Q: The target is a DUF4376 domain-containing protein from Escherichia coli: TGEKLVITGPGPLPSSVTTEPPGTSADVYRDGQWVTDLSAARGIKNGEINDWRNRMENAGYIMEYNGRKWDYGKATQDRLEPSVTAARAGKLPAEFFWTDAENNDVPMSADELIALSEAVGEAMFKKGLEIHIRQREMKKELAGMDNAGEIMKFTPGWKTT

The starting minibinder is: RLEELEDFLEELLDRFDVDEFEGNLDDFFDLIAEEFGLDIDDEDESEFVRFLRNAARAFRSLSEESRKRILSDAVAEFGEIFGEQ

In silico complex, binder last:
Amino acid sequence: TGEKLVITGPGPLPSSVTTEPPGTSADVYRDGQWVTDLSAARGIKNGEINDWRNRMENAGYIMEYNGRKWDYGKATQDRLEPSVTAARAGKLPAEFFWTDAENNDVPMSADELIALSEAVGEAMFKKGLEIHIRQREMKKELAGMDNAGEIMKFTPGWKTT
Amino acid sequence: RLEELEDFLEELLDRFDVDEFEGNLDDFFDLIAEEFGLDIDDEDESEFVRFLRNAARAFRSLSEESRKRILSDAVAEFGEIFGEQ
């Protein structure tokens, strides 16, 4: 039950109240005008970098393996797990197949499926490392900015080129 | 240092039992952070532990031999980045 200031009288506004809106979500009100707080701006952009990291960690990707393109990522690994478990136990169904990224059903032996699953795991690890490195890189870049406009224009993403 | 980072990663991953990973991830996360003195209120350390959680998930489908090879490759290719402050 938070209370907020309500101004209901006809009198003039107190000098600490402004009719000017803030220019960005990082602005704080000081001395009768909105100014950008560098610490708040960095906090906002650090949050955007973390949002980017979360999206990249949960995205689906495509790798090349044995001349074919295959989906990989957390969802793919979860889908593979029951069949890989069966393959290791010698219980993989006859005529088993796994579907590649181009929607072709590729026949798989137990050994081939286990090898594919290992390729998926390796790709996931390398992508996770790339994401982590890029996240740290972006936060370091952001921390080196001392201009509020520059900070608020920063957009998380992979390096271009 | 690359050697210190490799030893750190190997120790963490040796303590991470992929077959016991299900349902216990948060407990492993807390144990790892406590064991290695990681301050999860420190943003960089918290994000590193999150990376280790995702690495453990990726390792779920790997043989012991493949895990060893991939760690060695990661140290060789990205070890300088892990060693930076």

A: All structures and binding outcomes here are computed predictions, not measurements.

Q: What do R57Q, R60L and F78L do to the binder?

A: Predicted affinity decreases sharply, with no reliable pose. On helix 3, both arginines had salt bridges to target D78, and R60 also to E81; neutral replacements cannot form these. On helix 4, F78 lay against target L129 and I133. Any of the substitutions could contribute.

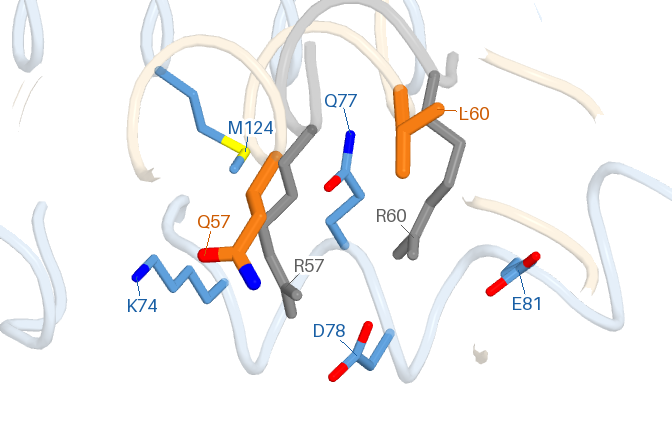
R57Q and R60L overlaid on the earlier pose near target K74, Q77, D78 and E81, with old side chains gray, new ones orange and target residues blue. These views use one predicted model apiece and draw its polar contacts as dashes; the text goes by what most predictions agree on, which may be fewer bonds.

Q: What about R57K with R60F?

A: The modelled interaction gets much weaker, and its geometry is uncertain. Lysine keeps the charge but may not reproduce R57's hydrogen bond to the target's K74 backbone. Phenylalanine cannot pair with the acids that R60 reached.

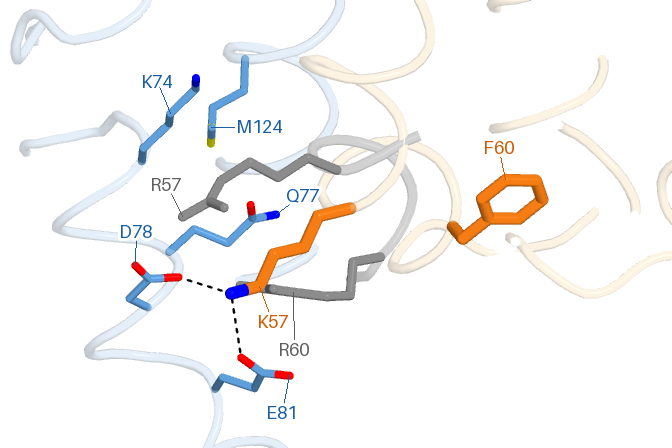
R57K and R60F beside target K74, Q77, D78 and E81.

Q: How do R50M and S66A fare?

A: Predicted affinity decreases, without a trustworthy pose. Binder R50, on helix 3, paired with target E57 but sat near the like-charged target R53. S66, on helix 4, hydrogen-bonded to target E118. Both polar side chains go together, so neither loss is isolated.

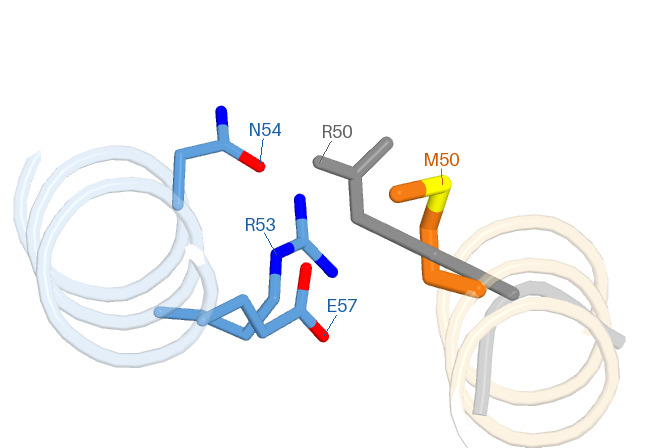
R50M near target R53, N54 and E57.

Q: And N54Q with R57K?

A: The modelled interaction weakens greatly, leaving the binder's placement unclear. Its N54 hydrogen-bonded to target E57 and K74. The longer glutamine may fit that spacing poorly, though R57K could also be responsible.

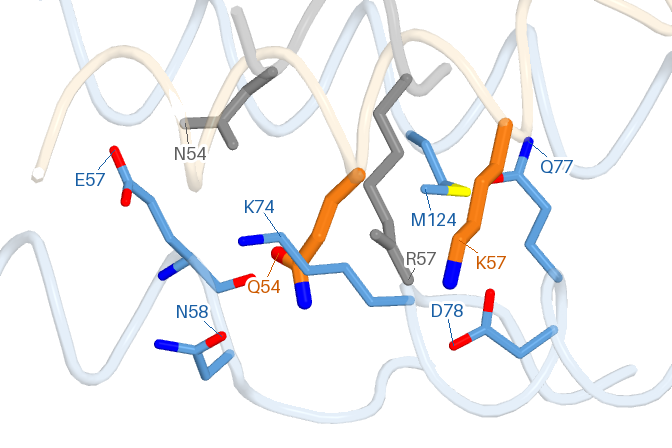
N54Q and R57K overlaid on the earlier pose near target E57, K74 and D78.

Q: What happens with E43D and R57K?

A: Predicted affinity decreases steeply, again with no dependable pose. E43, on helix 3, reached target N50 and formed a salt bridge with K139. Aspartate may fall short, but the recurring R57K is also a suspect.

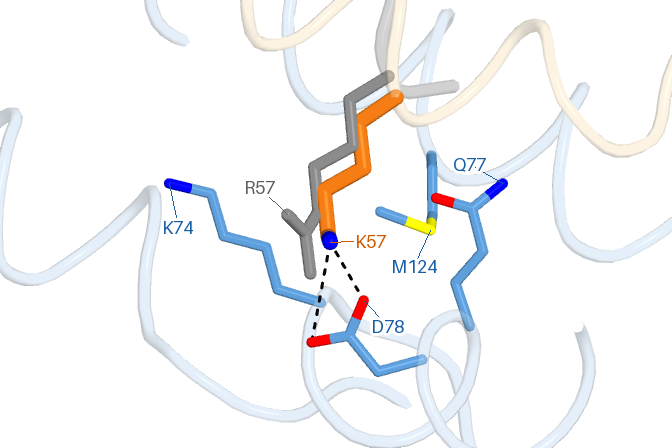
R57K beside target K74, Q77 and D78.

Q: How does the candidate with I70L and F82Y compare?

A: The modelled interaction gets stronger, and this becomes the current lead. On helix 4, L70 keeps isoleucine's contacts with target E122 and F125 and adds K126. Y82 gives up phenylalanine's contact with target L129, instead hydrogen-bonding to H132, as its hydroxyl allows, and resting against R136. Binder D44 gains a salt bridge to R136, while R60 loses its bridge to D78. Either substitution may drive the gain.

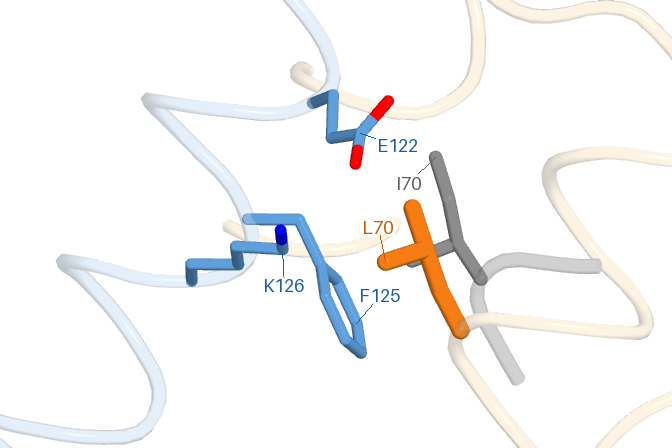
I70L with target E122, F125 and K126.

Q: What do E43H, R57Y and F59Q do to that lead?

A: There is a large decrease in predicted affinity, and no pose is convincing. The substitutions remove the charges that paired with target K139 and D78, and replace a helix 3 ring lying on target F125 with a polar amide. Their effects cannot be separated.

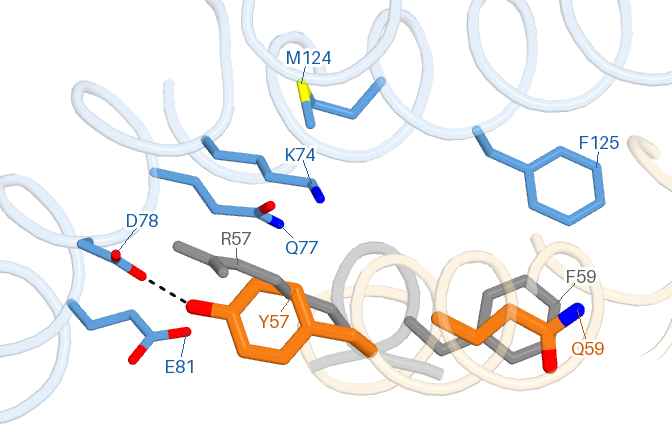
R57Y and F59Q near target K74, D78 and F125.

Q: And A58N, R60E and E84Q?

A: The modelled interaction gets far weaker, with its arrangement in doubt. Binder A58 sat against target M124 and F125, a greasy spot that probably disfavors a larger, polar asparagine. R60 only grazed target D78 and E81, but glutamate could repel them. E84, in the binder's tail, had no lasting contact.

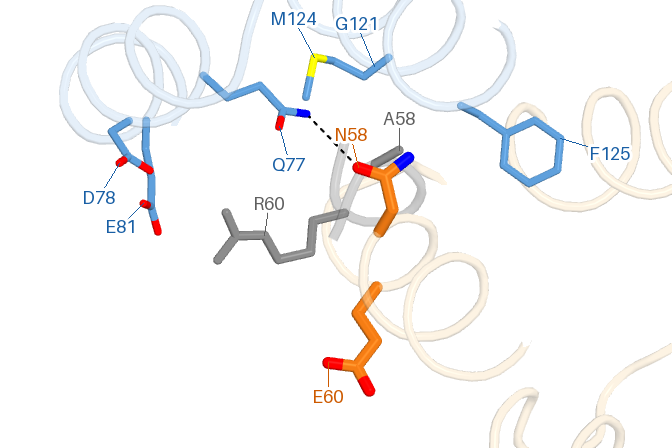
A58N and R60E near target D78, E81, M124 and F125.

Q: What comes of F48E with F59H?

A: Predicted affinity decreases greatly, and no reliable pose emerges. Binder F48 only brushed target H132, so that contact explains little; a charge here might disturb the binder's own packing. Histidine changes the ring facing target F125, but its effect is not isolated.

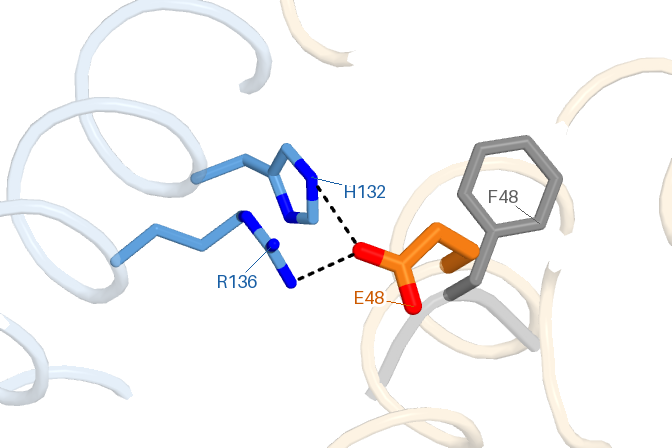
F48E near target H132 and R136.

Q: How about R57E and F78L?

A: Predicted affinity is essentially unchanged, and the current lead stays. Binder E57 loses arginine's hydrogen bonds to target K74 and Q77 and its salt bridge to D78, while L78 sits more firmly on target L129 than phenylalanine did. Better packing, or relief from repulsion by K74, might compensate. Arginine is evidently not indispensable in this combination.

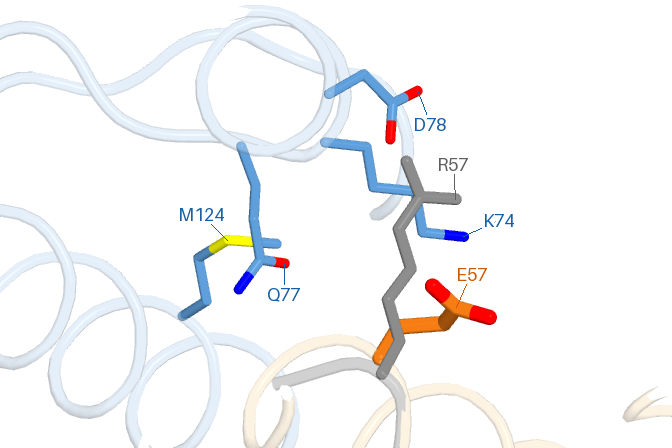
R57E beside target K74, Q77 and D78.

Q: What follows from D44N, R57K and L70A?

A: The modelled interaction becomes much weaker. Neutral N44 loses the salt bridge to target R136, and K57 holds no lasting contact despite its charge. The small A70 still meets target F125 but no longer E122 or K126. These losses plausibly add up.

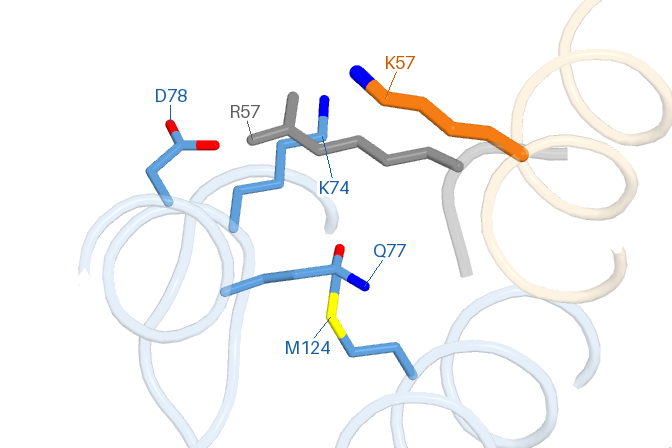
R57K with target K74, Q77, D78 and M124.

Q: And E43A, A58F and E80Q?

A: Predicted affinity decreases sharply, and the binder docks differently. F58 lies on target E118 and G121, whereas alanine met M124 and F125, suggesting that the ring does not fit the original spot. A43 loses the salt bridge to target K139, and position 80 loses a faint contact with K140.

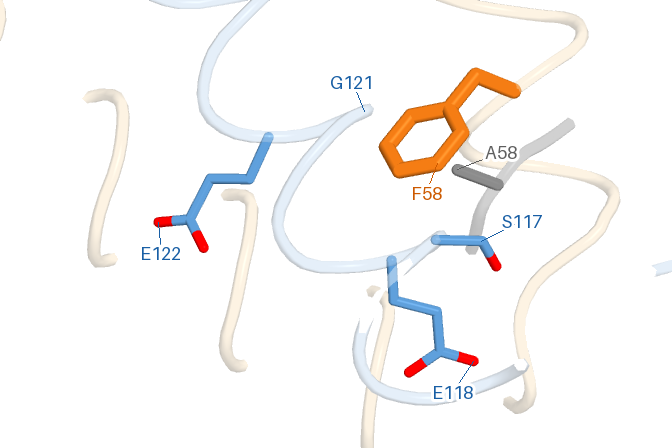
A58F near target S117, E118, G121 and E122, with the earlier binder overlaid on the candidate's pose.

Q: What is the effect of E47L, R50G and L70M?

A: Predicted affinity increases, making this the current lead. On helix 3, L47 trades glutamate's salt bridge with target R53 for packing along Q135, R136 and K139, whose side chains offer nonpolar stretches; its backbone hydrogen-bonds to H132. G50 gives up the bridge to target E57 but also removes a positive charge near target R53. M70 keeps leucine's partners, so the gain more likely comes from helix 3.

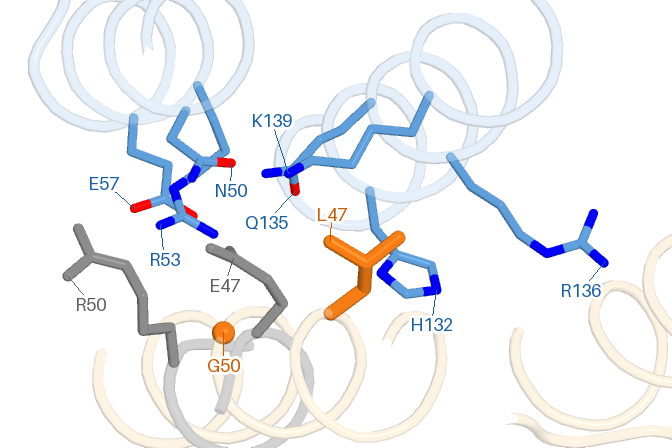
E47L and R50G near target R53, E57, Q135, R136 and K139.

Q: What about F59H with M70L?

A: The modelled interaction gets stronger, and both are carried into the current lead. H59 still lies on target F125, and the restored L70 meets E122, F125 and K126 as methionine did, so their contacts do not explain the gain. Histidine's acceptability here points toward F48E as the earlier problem, although the background differs.

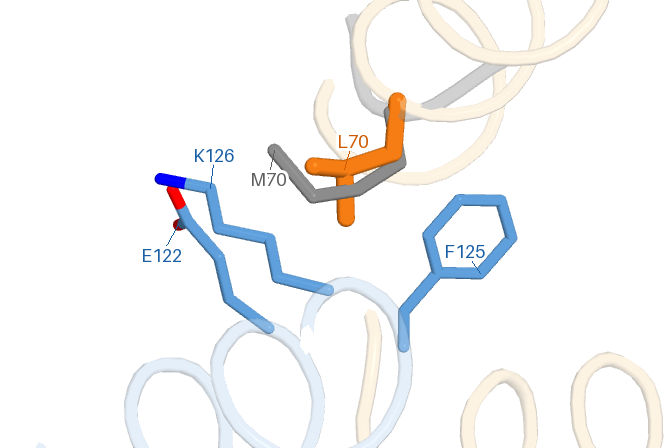
M70L with target E122, F125 and K126.

Q: How do S63A and E77A fare?

A: Predicted affinity decreases steeply, with no credible pose. S63, in the loop between binder helices 3 and 4, hydrogen-bonded to target E118, while E77 on helix 4 lay against target I133. Alanine lacks both serine's hydroxyl and glutamate's reach, and either loss may matter.

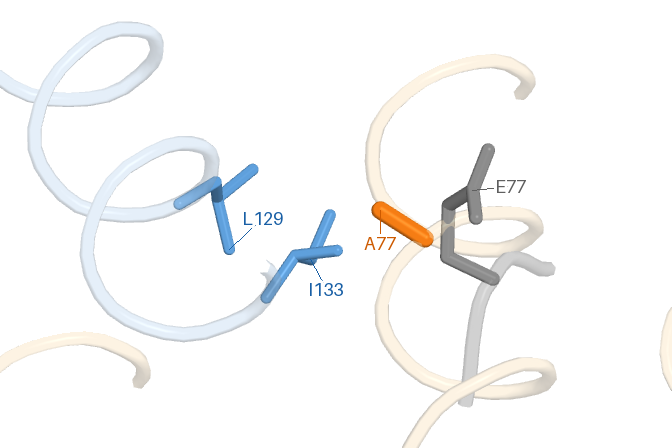
E77A near target L129 and I133.

Q: Which design is best overall?

A: The lead carrying E47L, R50G, F59H, I70L and F82Y. Its modelled interaction is much stronger than the starting design's, and its interface is confidently predicted.

Its sequence is: RLEELEDFLEELLDRFDVDEFEGNLDDFFDLIAEEFGLDIDDEDESLFVGFLRNAARAHRSLSEESRKRLLSDAVAEFGEIYGEQ

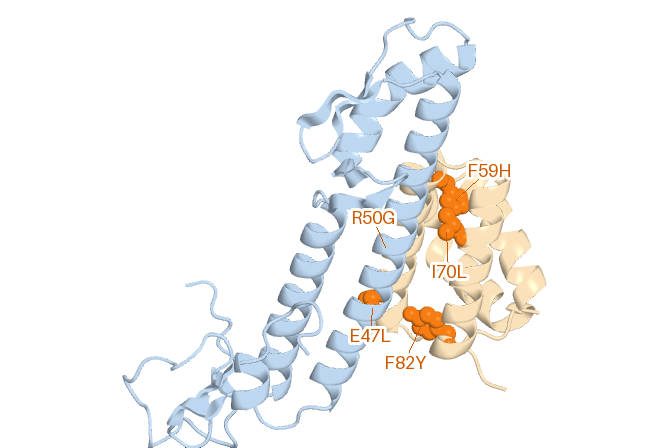
The final complex, with the target pale blue, the binder pale orange and side chains that differ from the start as orange spheres.

Q: What does this target want from a binder?

A: The predictions favor a largely nonpolar face across target M124, F125 and L129, supplied by binder F51, A55, A58, L70, A74 and F78. They favor a small side chain at 58, leucine at 70 and a ring such as histidine at 59. Near target H132 and R136, they favor leucine at 47, phenylalanine at 48, tyrosine at 82 and an acid at 44.

Polar contacts border this face: binder R57 and R60 meet target D78, S63 and S66 meet E118, and R69 meets E122. Arginine is the safer choice at 57, where every candidate with lysine has lower predicted affinity, although glutamate is tolerated alongside F78L. The original salt bridges at 47 and 50 appear dispensable.

The predictions argue against enlarging 58, shrinking 70, charging 48, replacing R60, or trimming S63 and E77 together. Every candidate combines substitutions, so these preferences for single positions remain inferences.